User: The target is a DUF1127 domain-containing protein from Rhodobacterales: MATLTQTSPIAARPGRLNRITSDMRARFTRWQTYRRTFNELQALSGRELNDLGLSRSAIRSVALDAAYGHRD

The starting antibody Fv, numbered sequentially along each chain, is: VH: QVQLVESGGGSVQPGRSLRLSCEASGFTFSSYAMHWVRQPPGKGLEWVSSISYDGSTTAYADSVKGRFTISRDNARNSLYLQMNSLRLEDTAFYYCAKPGGPPGRVSFAFDYWGQGTLVTVSS VL: QSVLTQPPSASGTPGQRVTISCSGSSSNTGALNVYWYQQLPGTAPKLLIYRNNRRASGVPDRFSGSRSGTSASLAISGLRSEDEADYYCAAADLSRGLTLVFGTGTKVTVL

The predicted pose of the binder on its target:
């Protein structure tokens, strides 16, 4: 008798729940970064934005780039 | 005329706490954001934390987040850094810094620095 | 967290021009203004340049700054012995909210 095969062992699902939780946390963290950066920059005066080198019209794009900037 | 004087540094064991103070004079303290910057002996500068003029917004370097708390008392012209769960790598001179120019929520052009206070974390 | 990269050292003879590079990323020097700080031995840092190319009060006009792409440069023309110091670039960084990052530092030696 014999050879019940060999191959694939019991496919444990180790860490699947941890991976799902980690993925949701990562997405939430990116959104939090975007919201925080946008709100912090939006609260600045025109002079303060200029001191940073930023126009008000650019706030959304730089906040998106910062949070999701590797959207490539 | 602007003066910033740090105090509260010292030697402590890992895991312990220290509280740094920075006493400010010669300007309207409550109108300016304030900052902590550290420098390990013989090494480079590292930004630690910032606080808005009214204390409503704080920011921290990742290396200290969750362990350090910046605060201010505008009635006493004082800036504080509560440092908990200290580690060997927190050993540094700690400077408080003030931006120049008009009052505002944020400026990273630090025209005025204190003399620094040394924190040594060692076993 | 992020760090701006500078050469560890630079040198020149009195009267020469020395330049110091500062390399960052799109979340800091690529999008935002650069600051430069001078630190004389045994002293606190001093602001030299803000808004990429504006000199702080009392800074001689032989110090100049520029920014292009994700890089910045500090130039010291007419090098003097009192310029022997450590130099740091800095920029705000947006990758984790509005924070600040410093460069690795450059020791300038006057030969």
């Amino acid at each position: 008798m014999a050879t019940l095969t060999q191959t694939s062992p019991i496919a444990a699902r180790p860490g699947r729940l941890n991976r799902i939780t980690s993925d949701m946390r990562a997405r939430f963290t990116r959104w939090q970064t975007y919201r925080r950066t946008f709100n912090e920059l939006q609260a600045l005066s025109g002079r303060e934005l200029n001191d940073l080198g930023l126009s008000r019209s650019a706030i959304r794009s730089v906040a998106l780039d910062a949070a999701y900037g590797h959207r490539d | 005329q602007v003066q910033l004087v740090e105090s509260g540094g010292g030697s402590v064991q890992p895991g312990r706490s220290l509280r740094l103070s920075c006493e400010a004079s010669g300007f309207t303290f409550s109108s300016y954001a304030m900052h902590w910057v550290r420098q390990p002996p013989g090494k480079g500068l590292e930004w630690v934390s910032s606080i808005s003029y009214d204390g409503s917004t704080t920011a921290y370097a990742d290396s200290v987040k969750g362990r350090f708390t910046i605060s201010r008392d505008n009635a006493r012209n004082s800036l504080y850094l509560q440092m908990n769960s200290l580690r060997l790598e927190d050993t540094a001179f700690y400077y408080c810094a003030k931006p120049g120019g008009p009052p505002g929520r944020v400026s990273f052009a630090f025209d005025y620095w204190g003399q620094g206070t040394l924190v040594t974390v060692s076993s | 967290q992020s760090v701006l990269t500078q050469p560890p050292s630079a040198s020149g003879t009195p009267g020469q021009r020395v330049t110091i590079s500062c390399s960052g990323s799109s979340s800091n020097t690529g999008a935002l203004n650069v600051y430069w700080y001078q630190q004389l031995p045994g002293t606190a840092p001093k602001l030299l340049i803000y808004r990429n190319n504006r000199r702080a009060s009392g800074v001689p006009d032989r110090f100049s700054g520029s920014r292009s792409g994700t890089s910045a440069s500090l130039a010291i023309s007419g090098l003097r012995s009192e310029d022997e110091a450590d130099y740091y670039c800095a920029a705000a960084d947006l990758s984790r909210g509005l924070t600040l990052v410093f460069g690795t530092g450059t020791k300038v030696t006057v030969l």

Advisor: Every structure and outcome here reflects how a prediction model sees the interface, and none is a laboratory measurement.

User: Where does light-chain A31->Q + L32->N stand against the starting sequence in predicted binding?

Advisor: Behind it. In CDR-L1, L32 rests against target L52 and L54, while A31 only grazes target G53. The variant cannot be placed reliably on the target. Putting polar asparagine beside two leucines is a plausible cause, but the substitutions are not tested separately. The starting design remains the parent sequence.

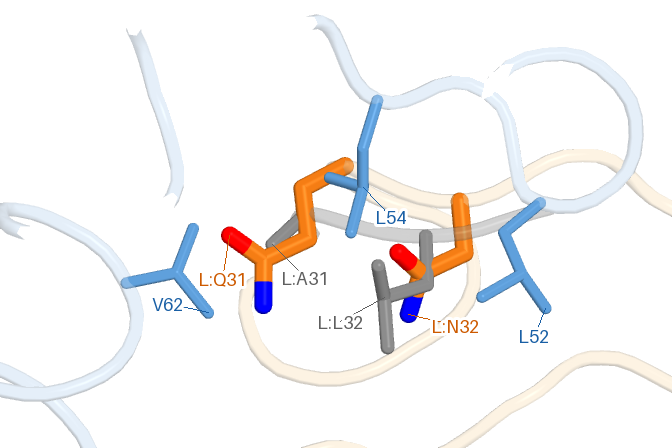
Light-chain A31->Q + L32->N near target L52, L54 and V62, with old side chains gray, new ones orange and target residues blue. Throughout, dashed lines are the polar contacts of just the one model drawn; the text goes by what most predictions agree on, which may be fewer bonds.

User: Does light-chain G97->Q improve predicted binding over the parent sequence?

Advisor: No, it declines. This CDR-L3 glycine lies lightly against the target helix at R36, T37 and E40, and with glutamine the complex has no dependable arrangement. There may be too little room for a side chain, or the loop may need a backbone shape that glycine allows. G97 stays.

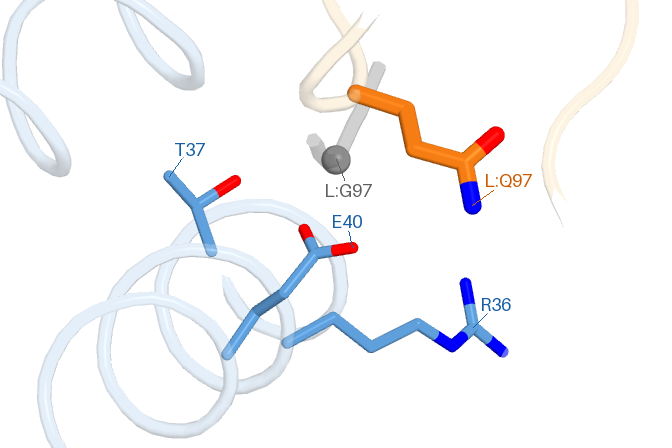
Light-chain G97->Q beside target R36, T37 and E40.

User: Is heavy-chain P103->G predicted to strengthen or weaken binding?

Advisor: To strengthen it. The CDR-H3 proline makes a backbone hydrogen bond to target R47, whereas glycine only brushes target E48, and heavy-chain P102 also loses its packing against R47. The gains come further along the loop: heavy-chain G104 forms a backbone hydrogen bond to target E48, V106 settles against that glutamate, and R105 makes a salt bridge with target E40. Glycine probably frees the loop to fit these acidic residues. This variant becomes the parent sequence.

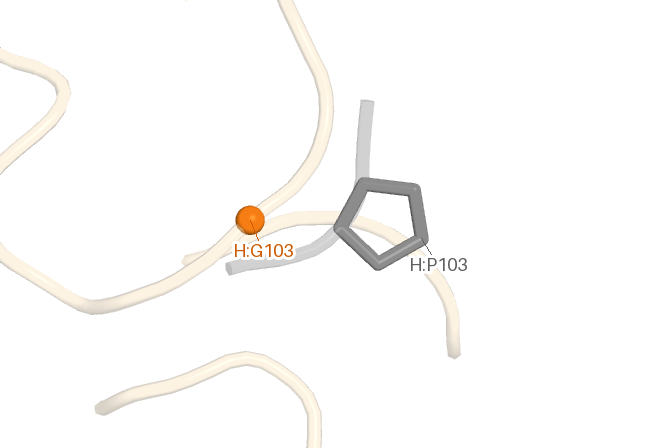
Heavy-chain P103->G, with no target residue close enough to be drawn.

User: Summarize the predicted effect of heavy-chain P102->G.

Advisor: Binding is essentially unaltered. Proline and glycine both just skim target R47. Heavy-chain R105 and V106 gain backbone hydrogen bonds to target E48, but V106 loses its packing with target L52, as does light-chain A31 with target V62. Further flexibility seems only to trade contacts, so P102 stays.

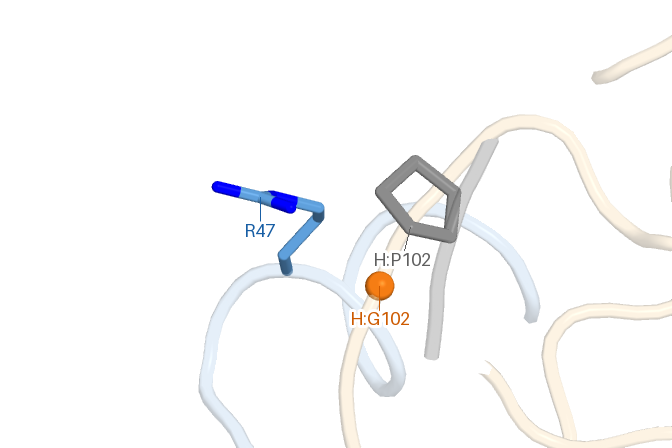
Heavy-chain P102->G next to target R47.

User: Does light-chain S95->D cost any predicted binding?

Advisor: No, it holds about steady. The CDR-L3 serine has faint contact with target T33 and A66, and aspartate approaches target R36 without forming a salt bridge. Heavy-chain S107 gains a hydrogen bond to target D51, and light-chain L98 gains packing with target L41 and L44. In exchange, heavy-chain G104, R105 and V106 lose contacts with target E48, E40 and L44, respectively. The substitution is not kept.

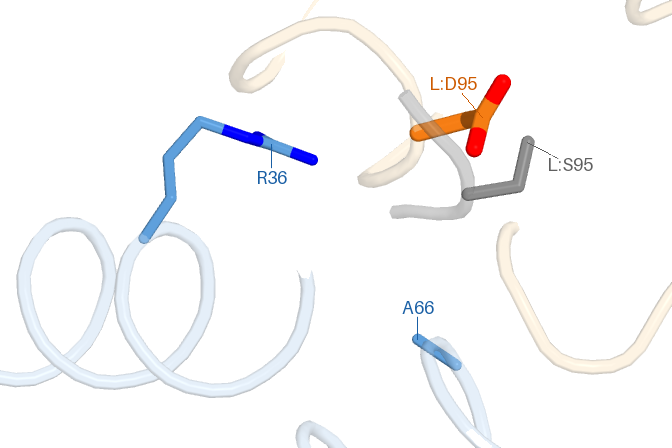
Light-chain S95->D with target R36 and A66.

User: Where does heavy-chain G101->P stand relative to the parent sequence?

Advisor: Level with it in predicted binding. A glancing contact with target R47 gives way to an equally faint one with target D51. This part of CDR-H3 apparently tolerates a stiffer backbone without profiting from it, and the parent sequence is unchanged.

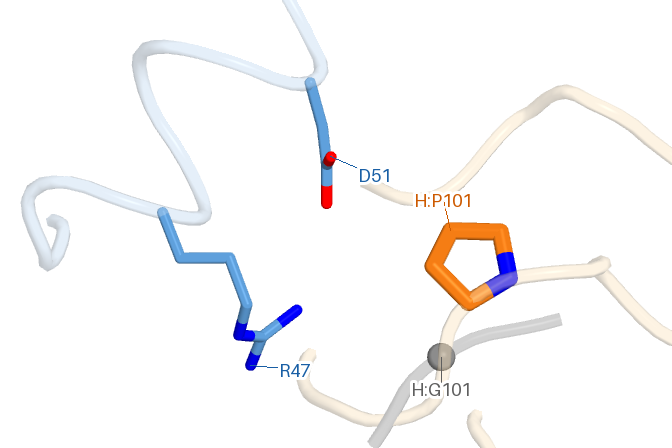
Heavy-chain G101->P near target R47 and D51.

User: Does heavy-chain G104->N bring better predicted binding?

Advisor: No, it is on a par. Glycine makes a backbone hydrogen bond to target E48, and asparagine leans against that residue instead. One contact seems to compensate for the other, so G104 stays.

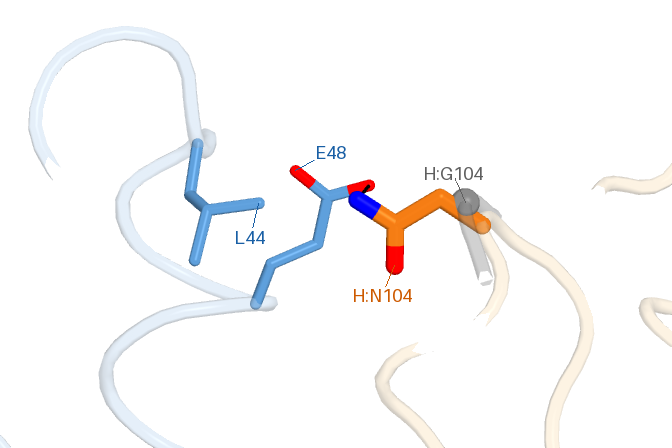
Heavy-chain G104->N alongside target L44 and E48.

User: Is light-chain S26->R expected to strengthen or weaken binding?

Advisor: Neither; the prediction stays about the same. The CDR-L1 serine hardly reaches target D65 and H70, while the longer arginine forms a salt bridge with D65. Meanwhile, light-chain A31 loses its packing with target V62. A salt bridge at the rim competes with water and may be worth little. Arginine is not carried forward.

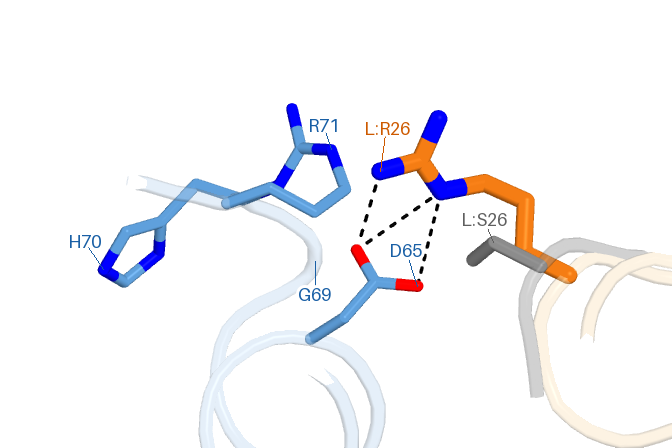
Light-chain S26->R with target D65, G69, H70 and R71.

User: Summarize the predicted consequence of heavy-chain R105->L + light-chain L32->P.

Advisor: Greatly reduced binding. In the parent sequence, R105 pairs with target E40, and L32 lies against target L52 and L54. The variant has no trustworthy placement. Leucine cannot make the salt bridge, and proline both shortens the hydrophobic side chain and constrains CDR-L1. Both pairs that replace light-chain L32 fare badly, which suggests that it matters without isolating its role. Neither substitution is kept.

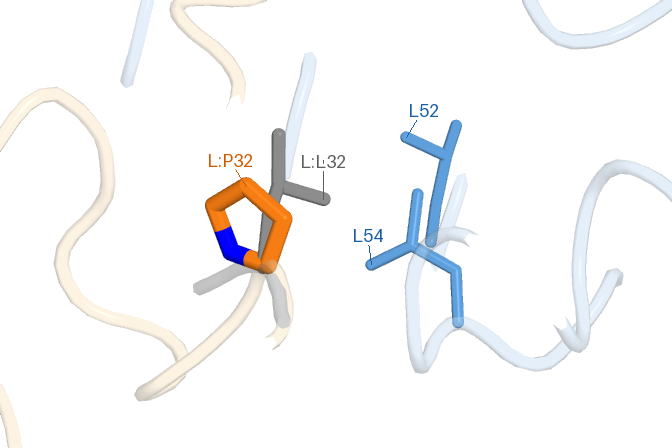
Light-chain L32->P beside target L52 and L54.

User: Does heavy-chain G103->I + light-chain S26->A cost anything in the prediction?

Advisor: Yes, some binding is lost. Isoleucine has no consistent target contact where glycine brushed E48, and heavy-chain G104 loses its backbone hydrogen bond to that glutamate. Alanine keeps the serine's faint contact with target H70 but not with D65. A branched residue at heavy-chain 103 may restrict the loop much as proline seems to, though alanine could contribute. The parent sequence stands.

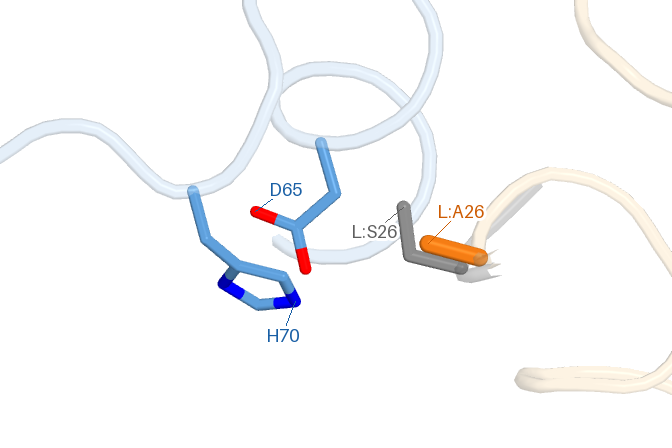
Light-chain S26->A near target D65 and H70.

User: How does heavy-chain V106->I compare with the parent sequence?

Advisor: It comes out level in modelled binding. Valine nestles against target L44, E48 and L52, whereas isoleucine makes a backbone hydrogen bond to E48. Heavy-chain R105 swaps its salt bridge with target E40 for a backbone bond to E48, replacing the one from heavy-chain G104. Smaller shifts include heavy-chain K65 approaching the like-charged target R36. The extra carbon appears to rearrange contacts for no net benefit, so valine stays.

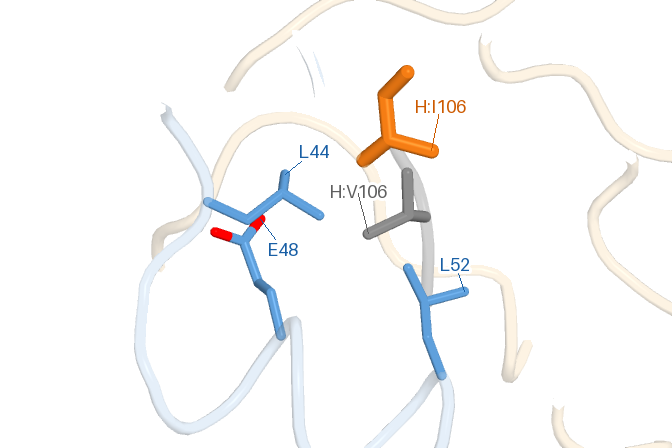
Heavy-chain V106->I among target L44, E48 and L52.

User: Does light-chain L98->K improve predicted binding?

Advisor: No, it declines sharply. This CDR-L3 leucine sits against target L52 and makes a backbone hydrogen bond to target E40. With lysine, no reliable complex emerges. Although target E40 and E48 are nearby, so are L41, L44 and L52, and burying a charge among those leucines is probably costly. L98 is retained.

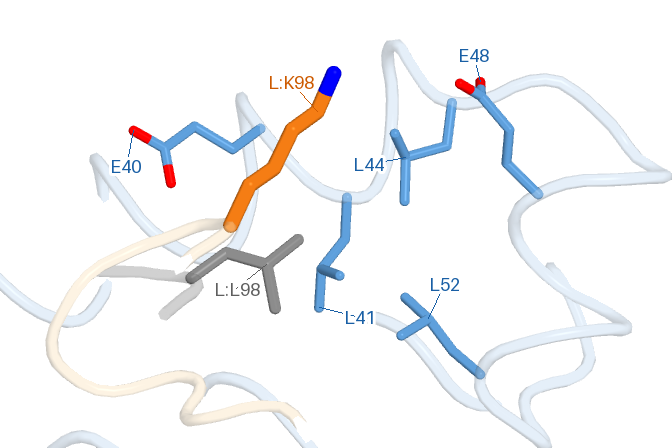
Light-chain L98->K with target E40, L41, L44, E48 and L52.

User: Is heavy-chain S107->R predicted to strengthen or weaken binding?

Advisor: To strengthen it. The CDR-H3 serine scarcely meets target D51, while arginine extends along both E48 and D51. Light-chain Y35 gains a hydrogen bond and packing with D51, and light-chain L98 gains packing with target L41. Heavy-chain R105 loses its salt bridge to target E40, and heavy-chain V106 its packing with target E48 and L52. A long, positive side chain beside two acidic residues likely outweighs those losses. This is the new parent sequence.

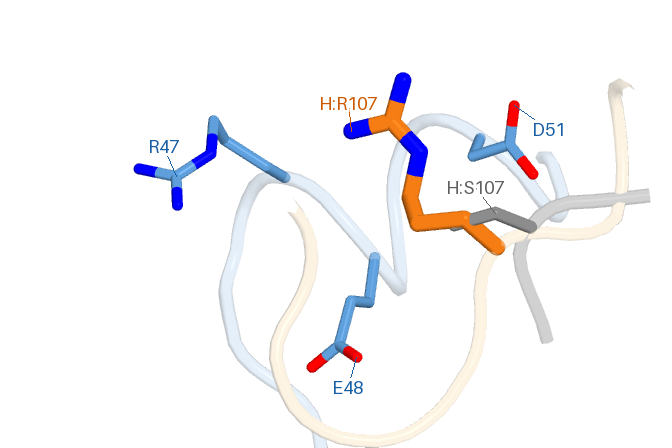
Heavy-chain S107->R beside target R47, E48 and D51.

User: Summarize what heavy-chain A109->V + light-chain A31->V does in the prediction.

Advisor: It enhances binding. Light-chain A31 only skirts target G53 and L54 in the parent sequence, while valine fits against target V62. Heavy-chain 109, in CDR-H3, remains in marginal contact with target D51, and heavy-chain F108 loses its packing with target L52. The hydrophobic contact with V62 is the visible gain, but neither substitution is tested alone. Both enter the parent sequence.

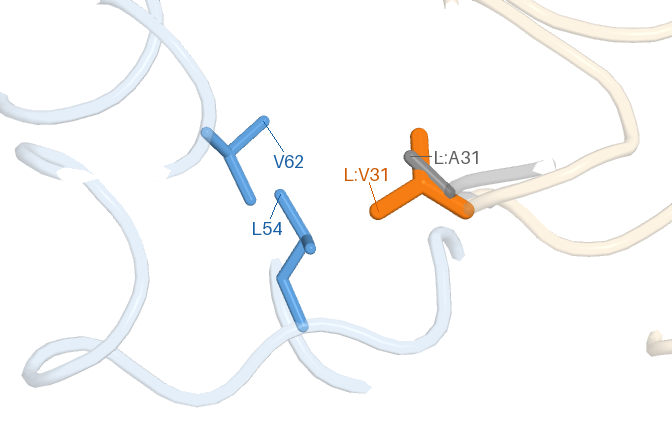
Light-chain A31->V next to target L54 and V62.

User: Does light-chain R51->E cost any predicted binding?

Advisor: Yes, binding drops. This CDR-L2 arginine donates a hydrogen bond to target N50 and lies against target D51. Glutamate loses those contacts and brings a negative charge close to the aspartate. Heavy-chain F108 regains its packing with target L52, apparently too little to offset the lost bond and likely repulsion. The arginine stays.

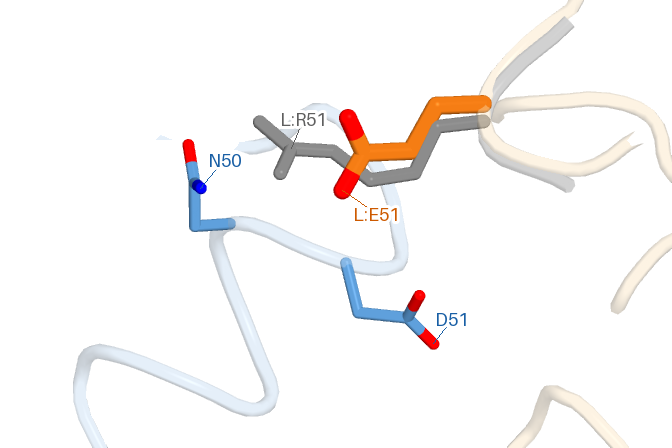
Light-chain R51->E near target N50 and D51.

User: Where does light-chain N33->I + L94->M stand against the parent sequence?

Advisor: Far behind in predicted binding. N33, in CDR-L1, hydrogen-bonds to the backbone of target D51 and meets target L52 through both packing and a backbone-to-backbone bond. L94, in CDR-L3, rests against target T37, L41 and V62, with a backbone bond to T37. The variant cannot be positioned with confidence. Isoleucine has no side-chain amide for hydrogen bonding, and flexible methionine may fit less snugly than leucine. Either could be responsible, and neither is kept.

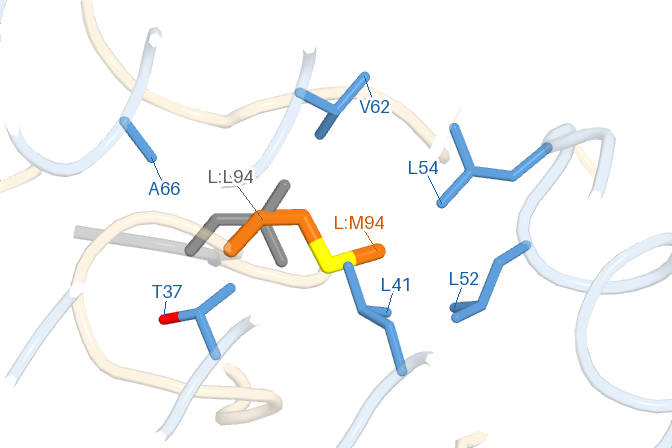
Light-chain L94->M, with the variant laid onto the earlier design's pose, among target T37, L41, L52, L54, V62 and A66.

User: Does heavy-chain T57->Q + V109->R improve predicted binding?

Advisor: No, it falls. Position 57, in CDR-H2, has no lasting target contact with either residue. Arginine at 109 loses valine's slight contact with target D51 and forms no salt bridge, although heavy-chain V106 gains packing with target L52. These contacts do not explain the decline. The parent sequence is unchanged.

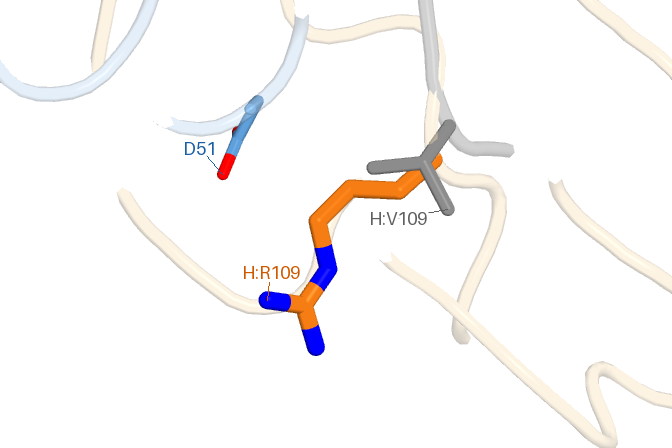
Heavy-chain V109->R with target D51.

User: Is light-chain Y35->F + Y50->A expected to strengthen or weaken binding?

Advisor: To weaken it. Y35, in CDR-L1, hydrogen-bonds to both the backbone and side chain of target D51, whereas phenylalanine lacks the hydroxyl and only grazes it. Framework Y50 has a faint contact with D51 that alanine loses. The missing hydroxyl is a likely cause, though removing the framework ring may also matter. Both tyrosines stay.

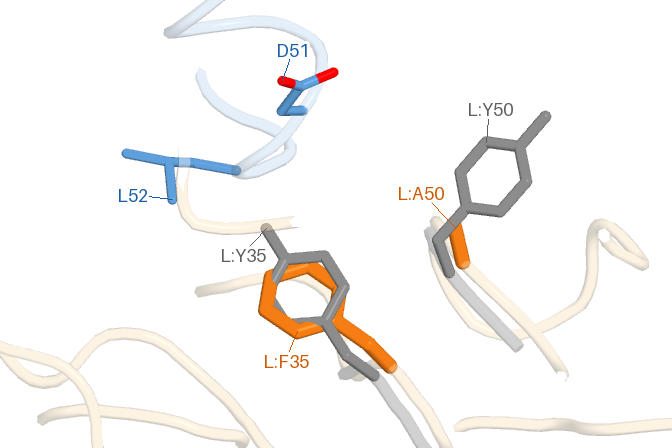
Light-chain Y35->F + Y50->A beside target D51 and L52.

User: Which design is best overall, and what does this target want from a binder?

Advisor: The best carries heavy-chain P103->G + S107->R + A109->V and light-chain A31->V: VH: QVQLVESGGGSVQPGRSLRLSCEASGFTFSSYAMHWVRQPPGKGLEWVSSISYDGSTTAYADSVKGRFTISRDNARNSLYLQMNSLRLEDTAFYYCAKPGGPGGRVRFVFDYWGQGTLVTVSS VL: QSVLTQPPSASGTPGQRVTISCSGSSSNTGVLNVYWYQQLPGTAPKLLIYRNNRRASGVPDRFSGSRSGTSASLAISGLRSEDEADYYCAAADLSRGLTLVFGTGTKVTVL

It is predicted to bind far better than the starting design, with moderate confidence in the modelled interface.

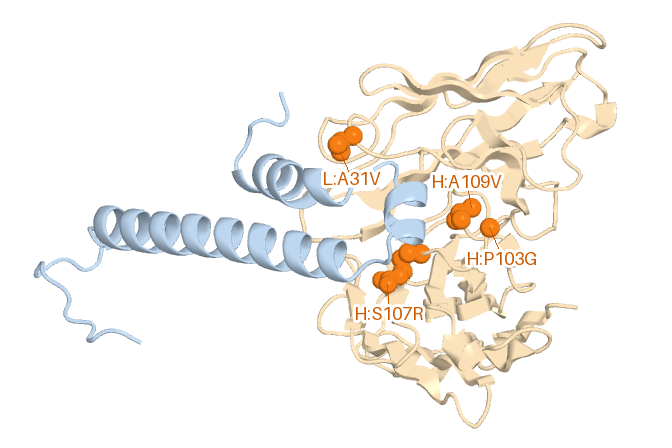
The whole final complex, with the target pale blue, the binder pale orange and side chains that differ from the start as orange spheres.

The predictions favor nonpolar side chains against the target's hydrophobic residues. Light-chain L94 covers target T37, L41 and V62, light-chain L98 covers target E40 and L41, and light-chain V31 and L32 meet target V62 and L54, respectively. Light-chain G97 seems best left small, joining L94 and L98 in backbone hydrogen bonds to the target helix.

Around target E48, N50 and D51, they favor positive charges and hydrogen-bond donors. Heavy-chain R107 forms a salt bridge with E48 in the final model, light-chain R51 bonds to N50, and light-chain N33 and Y35 hold D51. Flexible glycine suits heavy-chain 103, where it ends up making a backbone bond to target R47.

The predictions argue against lysine at light-chain 98, glutamine at 97 and an acid at 51. Paired steps also suggest caution in replacing light-chain L32, N33, Y35 or L94. A nearby opposite charge is not enough in itself: arginine helps at heavy-chain 107, lying along two acidic residues, but brings no predicted gain at light-chain 26 on the rim.